# Nanobody design against plant TIM8

The target is TIM8 from land plants (Embryophyta), a small subunit of the mitochondrial inner membrane import machinery.

Target sequence: MDPSMANNPELLQFLAQEKERAMVNEMVSKMTSVCWDKCITSAPGSKFSSSESSCLTHCAQRYMDMSMIIMKRFNSQ

Starting nanobody: QVQLVESGGGLVRPGGSLRLSCAASGSFFIFYLMGWYRQAPGKQRELVARITLFGSTDYADSVKGRFTISRDNAKNAVYLQMNSLKPEDTAVYYCNAVLGVGGELQYWGQGTQVTVSS

Computed backbone of the complex, before any changes:
Amino acid sequence: MDPSMANNPELLQFLAQEKERAMVNEMVSKMTSVCWDKCITSAPGSKFSSSESSCLTHCAQRYMDMSMIIMKRFNSQ
Amino acid sequence: QVQLVESGGGLVRPGGSLRLSCAASGSFFIFYLMGWYRQAPGKQRELVARITLFGSTDYADSVKGRFTISRDNAKNAVYLQMNSLKPEDTAVYYCNAVLGVGGELQYWGQGTQVTVSS
């Protein structure tokens, strides 16, 4: 993208929306990958076992808590 | 892209209560770290409270035990219940939404005035 795009508000809004979508997709993909590798040790059936469900829940919570700590350092301003 | 609109500010006596609301637009609300910040005249903006999707919270020491942040993901809303208000809580309160590990996307509301005065 060239610098002249900075002077088109509609295009800037579109690019911002696309950046948001890409960041959410990356976050979900990364969290899913990390938690799957940690918690799923065999091919799952139609439902997660209670131990798998608990592991995935704790993993997702820790992932979000870590992000809050990191963002806190960057949002101290 | 997120738009944030605060409401519920006003004038209240010391010891009183207010509940602030933040209405958020957008499809990805649940992925945002949501928070309340405040800025008193002549002071830097400071964190009041933050909340994740799963309800993990972080509070400024000055408001712990008096303020409660909550979120309603179905309504795209964040709330700040403020009890036992003190004159030192007088400030403009801002809703904030942050996405990304480094805070790459960050949005602010316009602010709502809270005044605690006898």
């Amino acid at each position: 993208m060239d610098p002249s795009m900075a002077n088109n508000p509609e295009l800037l809004q579109f690019l911002a929306q696309e950046k948001e979508r890409a960041m959410v997709n990356e976050m979900v993909s990364k969290m899913t990958s990390v938690c799957w590798d940690k918690c799923i040790t065999s091919a799952p059936g139609s439902k997660f076992s209670s131990s798998e469900s608990s592991c995935l829940t704790h993993c997702a919570q820790r992932y979000m808590d870590m992000s809050m700590i990191i963002m806190k350092r960057f949002n101290s301003q | 892209q997120v738009q944030l609109v605060e409401s519920g500010g006003g004038l209240v006596r010391p010891g009183g209560s207010l509940r602030l609301s933040c209405a958020a637009s957008g499809s990805f609300f649940i992925f945002y770290l949501m928070g309340w910040y405040r800025q008193a005249p002549g002071k830097q903006r400071e964190l009041v409270a933050r909340i994740t999707l799963f309800g993990s919270t972080d509070y400024a020491d000055s408001v712990k035990g008096r303020f409660t942040i909550s979120r309603d993901n179905a309504k795209n809303a964040v709330y700040l219940q403020m009890n036992s208000l003190k004159p030192e809580d007088t400030a403009v309160y801002y809703c904030n939404a942050v996405l990304g590990v480094g805070g790459e996307l960050q949005y602010w509301g316009q602010g709502t005035q809270v005044t605690v005065s006898s």

The site spans two helical stretches of the target, roughly K19 to V28 and A60 to K72. It is rich in methionines, with charged residues such as E20, D65 and K72 among them. Numbering runs sequentially along each chain and follows no antibody scheme.

Every structure and every effect on binding described here comes from a computer prediction, with nothing measured. Each trial alters the best design so far, called the incumbent. Changes are always in the nanobody, and the residues they contact belong to the target.

## The hydrophobic face and its charged edges

Trial 1. What does F31P+T52N do? F31 in CDR1 rests on the target's V24, M27 and V28, while T52 in CDR2 lies against M68.

Result: The variant comes out far behind in the prediction, with no reliable binding arrangement, so the starting design remains the incumbent. Proline removes a large hydrophobic ring and constrains the backbone, a plausible cause, though the two changes are not separated here.

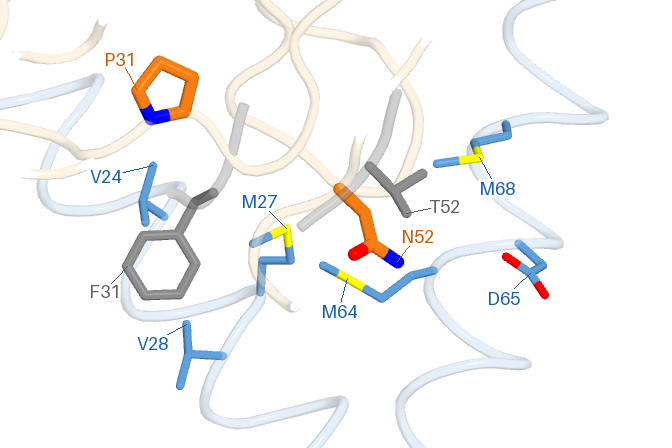
F31P+T52N near target V24, M27, V28, D65 and M68, with old side chains in gray, new ones in orange and target residues in blue. The close-ups each come from a single predicted structure, whose polar contacts are dashed; the discussion ignores those that don't recur across predictions.

Trial 2. How does F28L+V101W compare? F28 in CDR1 covers E20, R21 and V24, and V101 in CDR3 touches I70.

Result: Predicted affinity is essentially unchanged, and neither change is kept. L28 holds the same partners, while W101 spreads over Y63, M66, S67 and I70. The contacts do not explain why this wider coverage brings no gain.

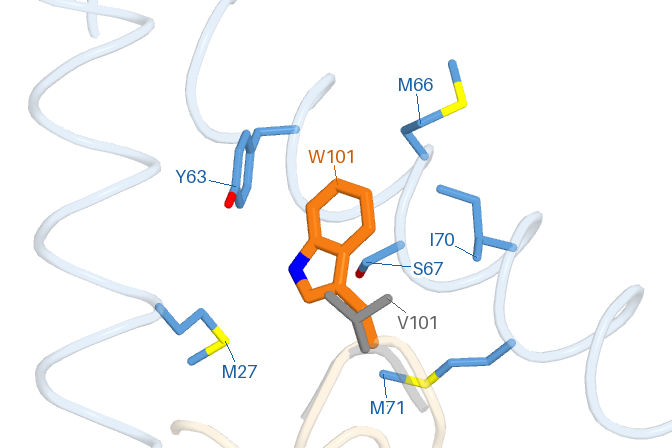
V101W beside target Y63, M66, S67 and I70.

Trial 3. What follows from Y32K+Q106Y? Y32 in CDR1 leans on E20 and hydrogen-bonds to it, while Q106 in CDR3 only grazes N75.

Result: The calculation strongly disfavors the pair and finds no convincing complex. Lysine could in principle pair with E20, but its flexible chain may be a poor substitute for a ring that also packs. The bulk added at 106 could contribute too.

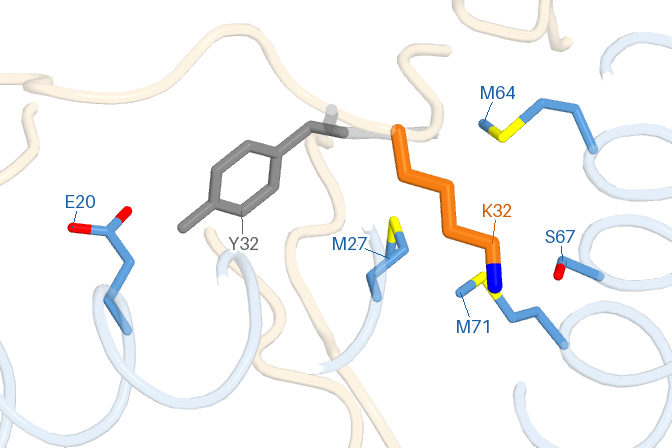
Y32K laid onto the incumbent's pose, near target E20, M27, M64 and S67.

Trial 4. What is the effect of D58Q+L105W? D58 in CDR2 forms a salt bridge with K72 and touches both it and M68. L105 in CDR3 sits against K19, E20 and M23.

Result: A much weaker binder is expected, and its placement is uncertain. Glutamine gives up the charge that complements K72, and tryptophan may fit poorly where leucine sat.

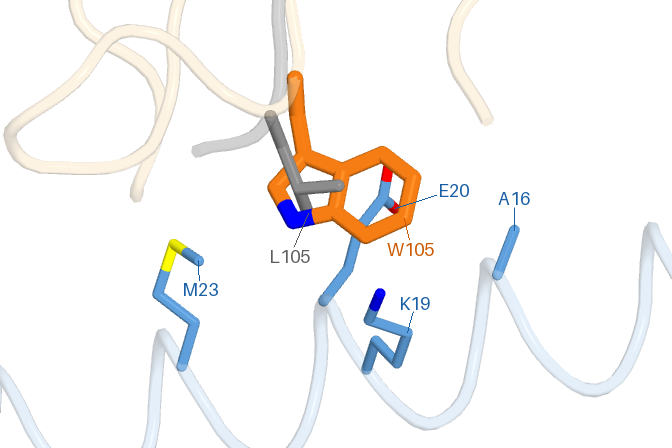
L105W beside target A16, K19, E20 and M23.

## Around E20 and D65

Trial 5. How does S56Y+L99R fare? S56 in CDR2 hydrogen-bonds to D65, and L99 in CDR3 nestles against M23, V24 and M27.

Result: Predicted affinity is far lower, with no dependable pose. Arginine brings a charge to a greasy patch, and tyrosine is probably too long to reproduce serine's hydrogen bond.

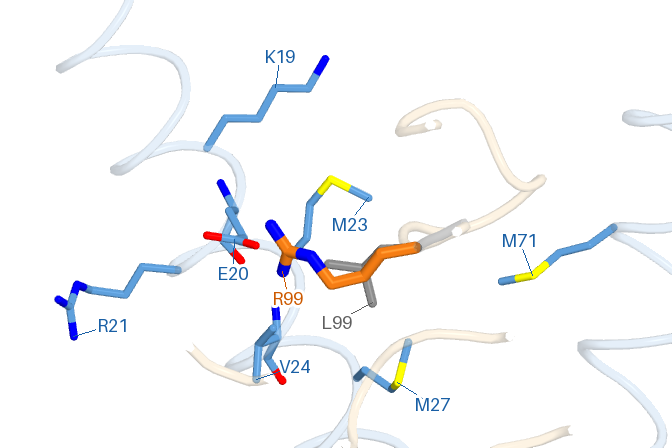
L99R laid onto the incumbent's pose, near target E20, M23, V24 and M27.

Trial 6. What happens with F28T+Y32L in CDR1? F28 lies over E20, R21 and V24, and Y32 both packs against E20 and bonds to it.

Result: This design falls far behind in the prediction and has no clear docking position. Threonine offers less packing surface and leucine cannot form the side-chain hydrogen bond, so both may loosen the hold around E20.

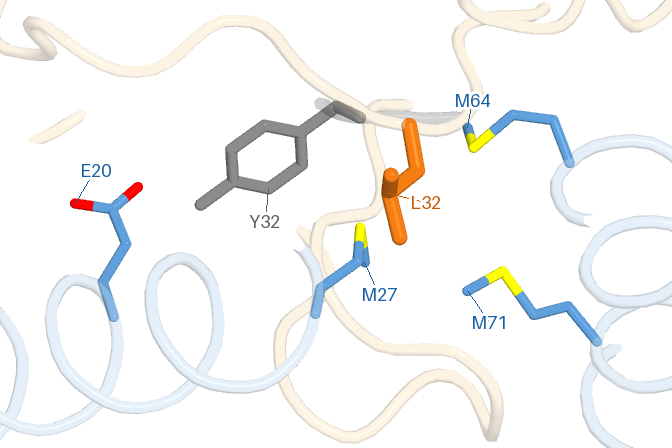
Y32L laid onto the incumbent's pose, near target E20, M27, M64 and M71.

Trial 7. Where does Y32P+S56N+L105I land? Y32 and S56 hydrogen-bond to E20 and D65 respectively, and L105 contacts K19, E20 and M23.

Result: The variant is heavily disfavored by the calculation, which cannot place it with confidence. Proline removes the bond to E20 and may distort CDR1. The other changes look milder, but their share is unknown.

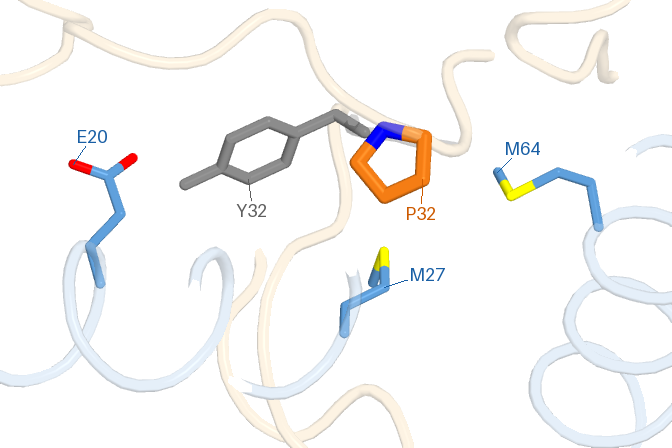
Y32P laid onto the incumbent's pose, near target E20, M27 and M64.

Trial 8. What does T52N+L53I do in CDR2? T52 touches M68, while L53 has no consistent partner on the target.

Result: The pair comes out ahead in the prediction and becomes the incumbent. N52 hydrogen-bonds to D65, and I53 settles against M64. An amide facing a carboxylate and a hydrocarbon facing methionine are both good matches, so either may help. Since T52N is acceptable here, suspicion for trial 1 falls mainly on F31P.

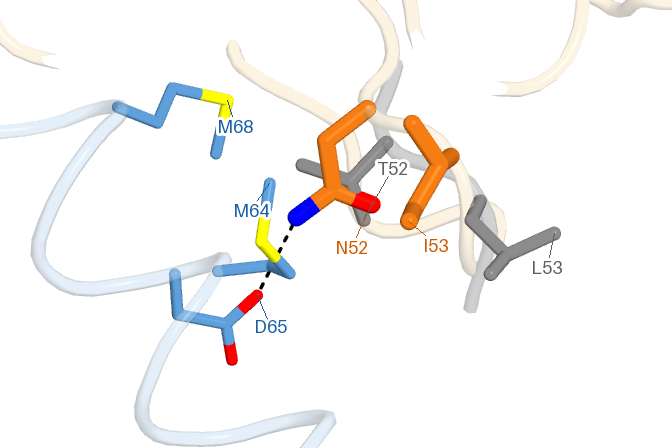
T52N+L53I beside target M64, D65 and M68.

Trial 9. How does F28L+V98Q compare? F28 still covers E20, R21 and V24, and V98 in CDR3 rests on M71.

Result: Predicted affinity is higher, and both changes carry forward. L28 keeps E20 and R21 but lets go of V24, while Q98 only brushes M71. These thinner contacts do not account for the gain.

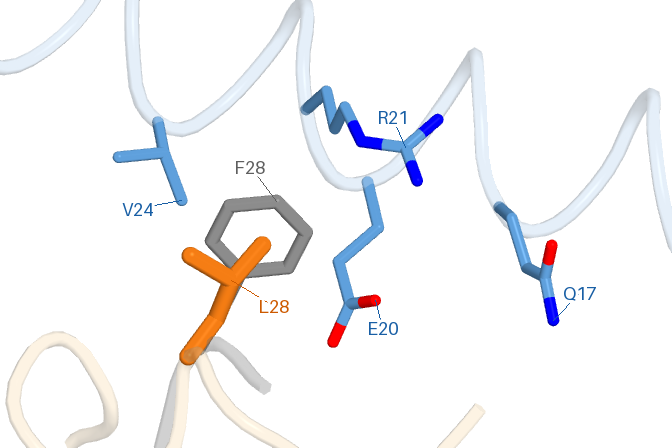
F28L beside target Q17, E20, R21 and V24.

## CDR2 and the patch around M64

Trial 10. What comes of I53V+F54G+L105D? I53 touches M64, its CDR2 neighbor F54 lies across A60, Q61 and M64, and L105 meets K19, E20 and M23.

Result: The variant is expected to be a far weaker binder, with no settled pose. The CDR2 changes strip hydrophobic surface from around M64, while aspartate at 105 would put a negative charge near E20. Any of these could be costly.

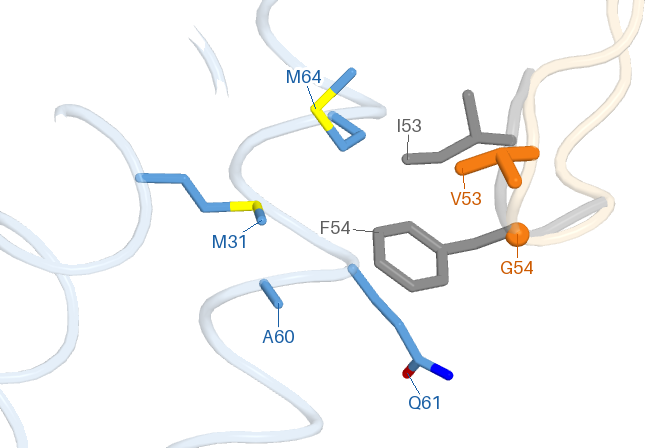
I53V+F54G laid onto the incumbent's pose, near target M31, A60, Q61 and M64.

Trial 11. What is the effect of F31V+F54N? In the incumbent, F31 contacts V24 and M27, and F54 contacts A60, Q61 and M64.

Result: The calculation strongly disfavors this pair and yields no trustworthy complex. Smaller side chains replace an aromatic ring in each of two loops, probably leaving nonpolar target surface poorly covered.

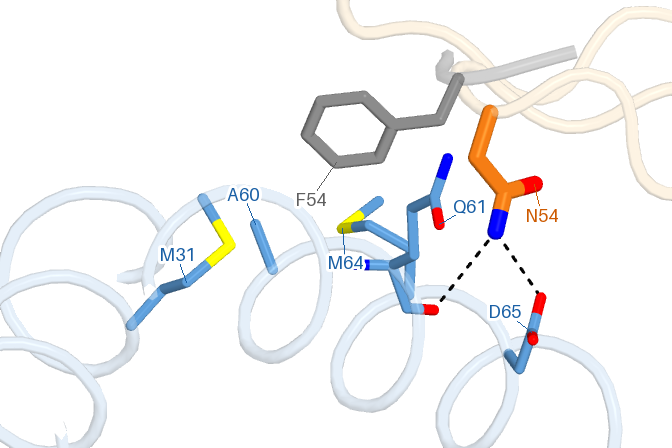
F54N beside target M31, A60, Q61 and M64.

Trial 12. How does Y32R+D58Q+Q98E fare? Y32 bonds to E20, D58 pairs with K72 and touches M68, and Q98 lies at the edge of M71.

Result: Predicted affinity is much lower, and the binding position is unresolved. As in trial 3, a positive residue facing E20 does not secure the complex. The loss of the K72 salt bridge and a new charge near M71 are also possible causes.

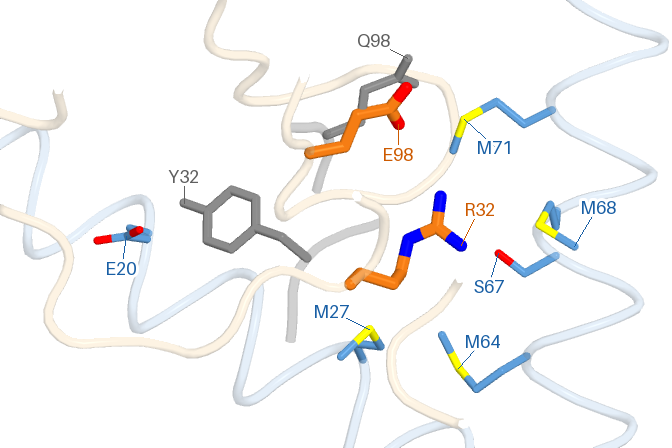
Y32R+Q98E laid onto the incumbent's pose, near target E20, M27, M68 and M71.

Trial 13. What does R50N+F54L do? R50 in CDR2 lies against M68 and hydrogen-bonds to its backbone, while F54 covers A60, Q61 and M64.

Result: The design comes out behind in the prediction and is set aside. N50 still touches M68 but loses the bond, and L54 keeps the ring's partners. In the nanobody framework, Y37 now packs and hydrogen-bonds with N75, and L47 reaches K72. The lost bond or leucine's smaller surface may outweigh these additions.

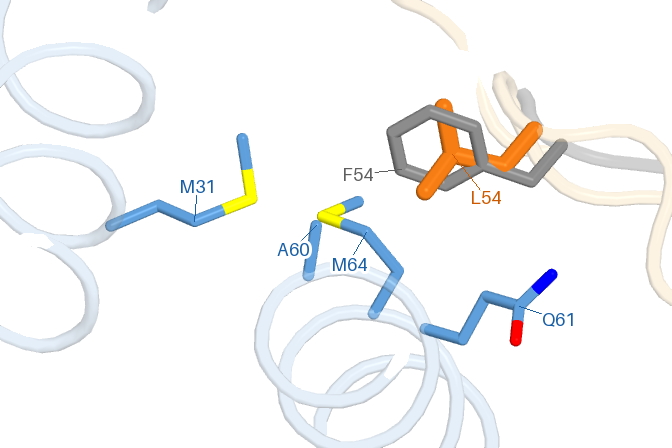
F54L beside target M31, A60, Q61 and M64.

## CDR1 and CDR3 along the methionines

Trial 14. What follows from I30R+R50N+V101W? I30 in CDR1 makes no lasting target contact, R50 packs and bonds with M68, and V101 touches I70.

Result: The calculation favors this variant, which takes over as incumbent. R30 also stays clear of the target, N50 rests on M68, and W101 covers Y63, M66, S67 and I70. The nanobody's Y37 and Q106 gain hydrogen bonds to N75, and L47 meets K72.

The broad tryptophan may help, although it brought no net gain in trial 2. Y37 and L47 engage in both R50N variants, suggesting that the shorter side chain lets the framework approach. That makes F54L the likelier liability in trial 13.

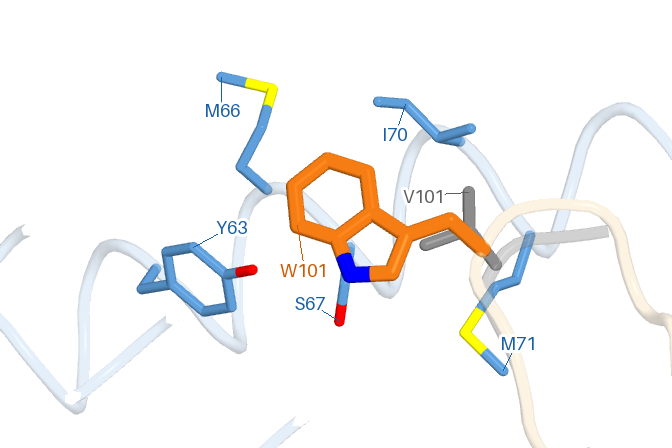
V101W beside target Y63, M66, S67, I70 and M71.

Trial 15. What happens with Y32E+G100A? Y32 holds E20 through packing and a hydrogen bond, while G100 in CDR3 lightly touches M23 and M71.

Result: A much weaker binder is expected, and the pose shifts. E32 leaves E20 to contact M64 and bond to S67, while A100 meets M23. The nanobody's L28 and F29 gain contacts around Q17 and E20, but F31 loses V24 and M27, and N52 loses a bond to the M64 backbone.

Repulsion from E20 may contribute. Since positive and nonpolar replacements also appear in disfavored variants, the common factor is more likely the missing tyrosine.

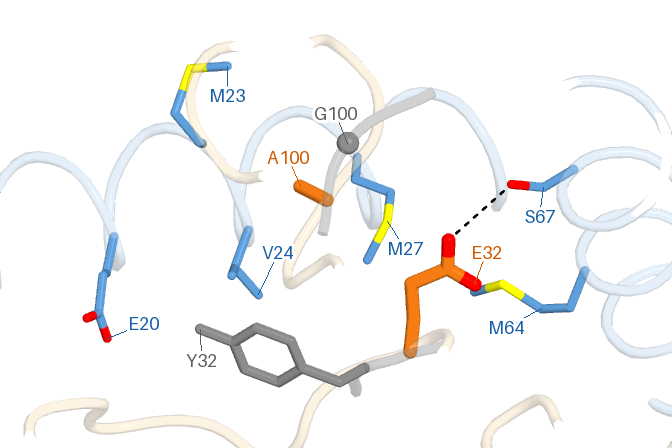
Y32E+G100A near target E20, M23, M27, M64 and S67.

Trial 16. How does F31Y+Q98V compare? F31 sits on V24 and M27, and Q98 by now packs against M71 and hydrogen-bonds to N75.

Result: Predicted affinity is higher, making this the incumbent. Y31 keeps V24 but not M27, and the restored V98 rests on M71. Framework R45 bonds to the backbones of N75 and Q77, and the L47 backbone bonds to S76. Hydrogen bonds from Y37 to N75 and from N52 to the M64 backbone disappear.

Tyrosine preserves an aromatic ring and valine suits methionine. The gain may also reflect the framework's hold on the target's tail, so neither change can take the credit alone.

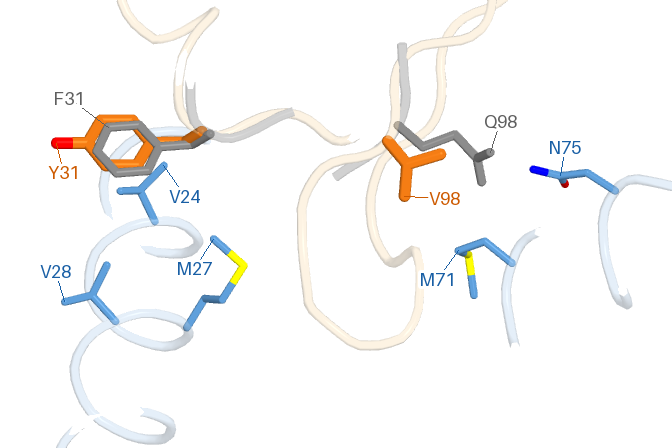
F31Y+Q98V near target V24, M27, M71 and N75.

Trial 17. What is the effect of N50Q+L99F+G103L? N50 touches M68, L99 contacts E20, M23 and V24, and G103 in CDR3 just skims M71.

Result: The variant comes out far behind in the prediction. Q50 adds a bond to the M68 backbone, F99 trades E20 for M27, L103 reaches M71 and F74, and Y37 bonds to N75 and the M71 backbone. However, the Y32 bond to E20, the R45 backbone bond to Q77 and the F54 contact with M31 are all lost. Added bulk may push the nanobody off more valuable contacts.

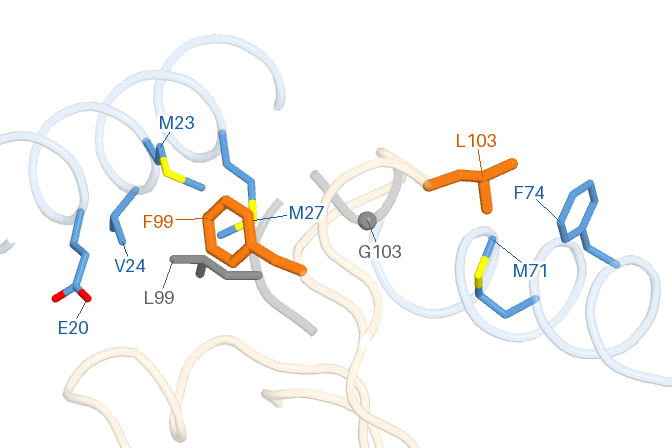
L99F+G103L near target M23, V24, M27, M71 and F74.

Trial 18. Where does Y31S+F54L+L99Y land? Y31 rests on V24, F54 spans M31, A60, Q61 and M64, and L99 fits against E20, M23 and V24.

Result: The combination is strongly disfavored by the calculation, and no credible pose emerges. Positions 31 and 54 lose their rings, while 99 gains one that may not fit leucine's space.

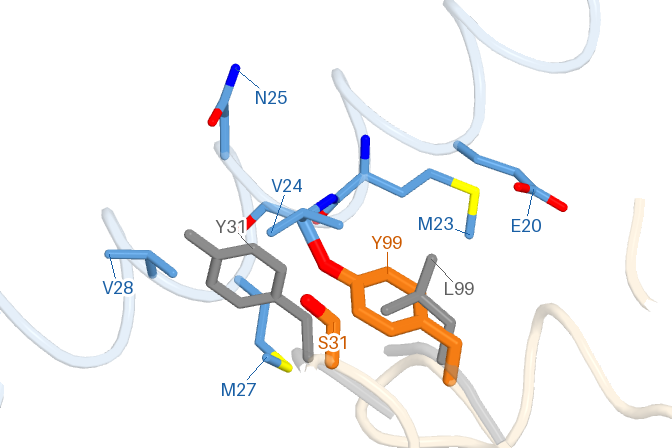
Y31S+L99Y near target E20, M23, V24, M27 and V28.

Trial 19. What does L33R+G102T do? L33 in CDR1 lies against M68 and M71, and G102 in CDR3 makes only glancing contact with M71.

Result: Predicted affinity is far lower, with no well-defined complex, and the incumbent stands. Arginine would bury a charge against methionines, and threonine may restrict a turn that relies on glycine's flexibility.

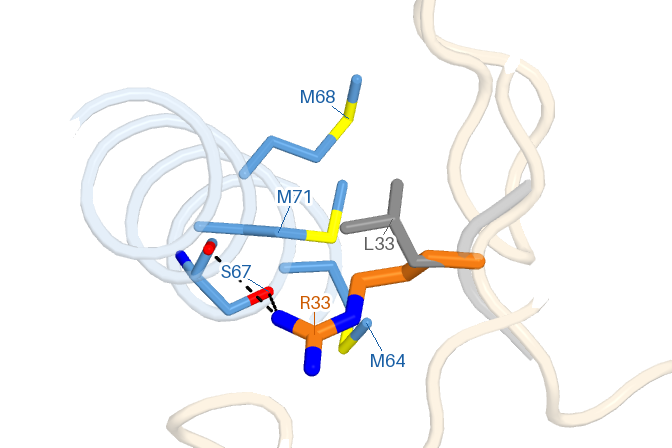
L33R beside target M64, S67, M68 and M71.

## What the target wants from a binder

The best design is the one from trial 16. It carries F28L+I30R+F31Y+R50N+T52N+L53I+V101W, with position 98 back at valine. It comes out far ahead of the start in the prediction, and its interface is modelled with confidence.

Final nanobody: QVQLVESGGGLVRPGGSLRLSCAASGSLFRYYLMGWYRQAPGKQRELVANINIFGSTDYADSVKGRFTISRDNAKNAVYLQMNSLKPEDTAVYYCNAVLGWGGELQYWGQGTQVTVSS

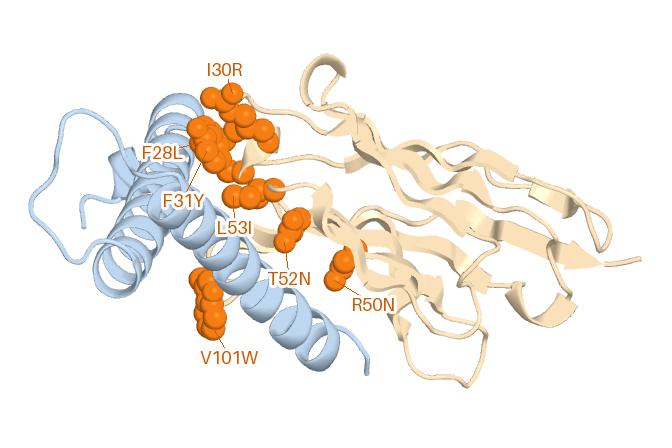
The whole final complex, with the target in pale blue, the nanobody in pale orange and side chains that differ from the start as orange spheres.

Every trial combines changes, so preferences at single positions are inferences. The predictions favor well-fitted hydrophobic side chains over the methionine-rich face: nanobody L33 and V98 near target M71, I53 on M64, and L99 and L105 on M23. They favor aromatic rings at 31, against V24, and at 54, against M31, A60, Q61 and M64. Leucine suffices at 28, and there is room for tryptophan at 101 between Y63 and I70.

Among polar contacts, the predictions favor nanobody Y32 bonded to target E20, N52 and S56 bonded to D65, and D58 paired with K72. A short asparagine at 50 accompanies framework contact with K72 and N75, which extends to S76 and Q77 in the best design.

The patterns to avoid are those seen in disfavored variants: replacing Y32, shrinking the rings at 31 or 54, neutralizing D58, enlarging S56, and placing proline in CDR1. The same goes for charges at 33, 99 or 105, larger rings at 99 or 105, and side chains added to the CDR3 glycines. On this surface, the predictions favor preserving the main contacts over simply adding more.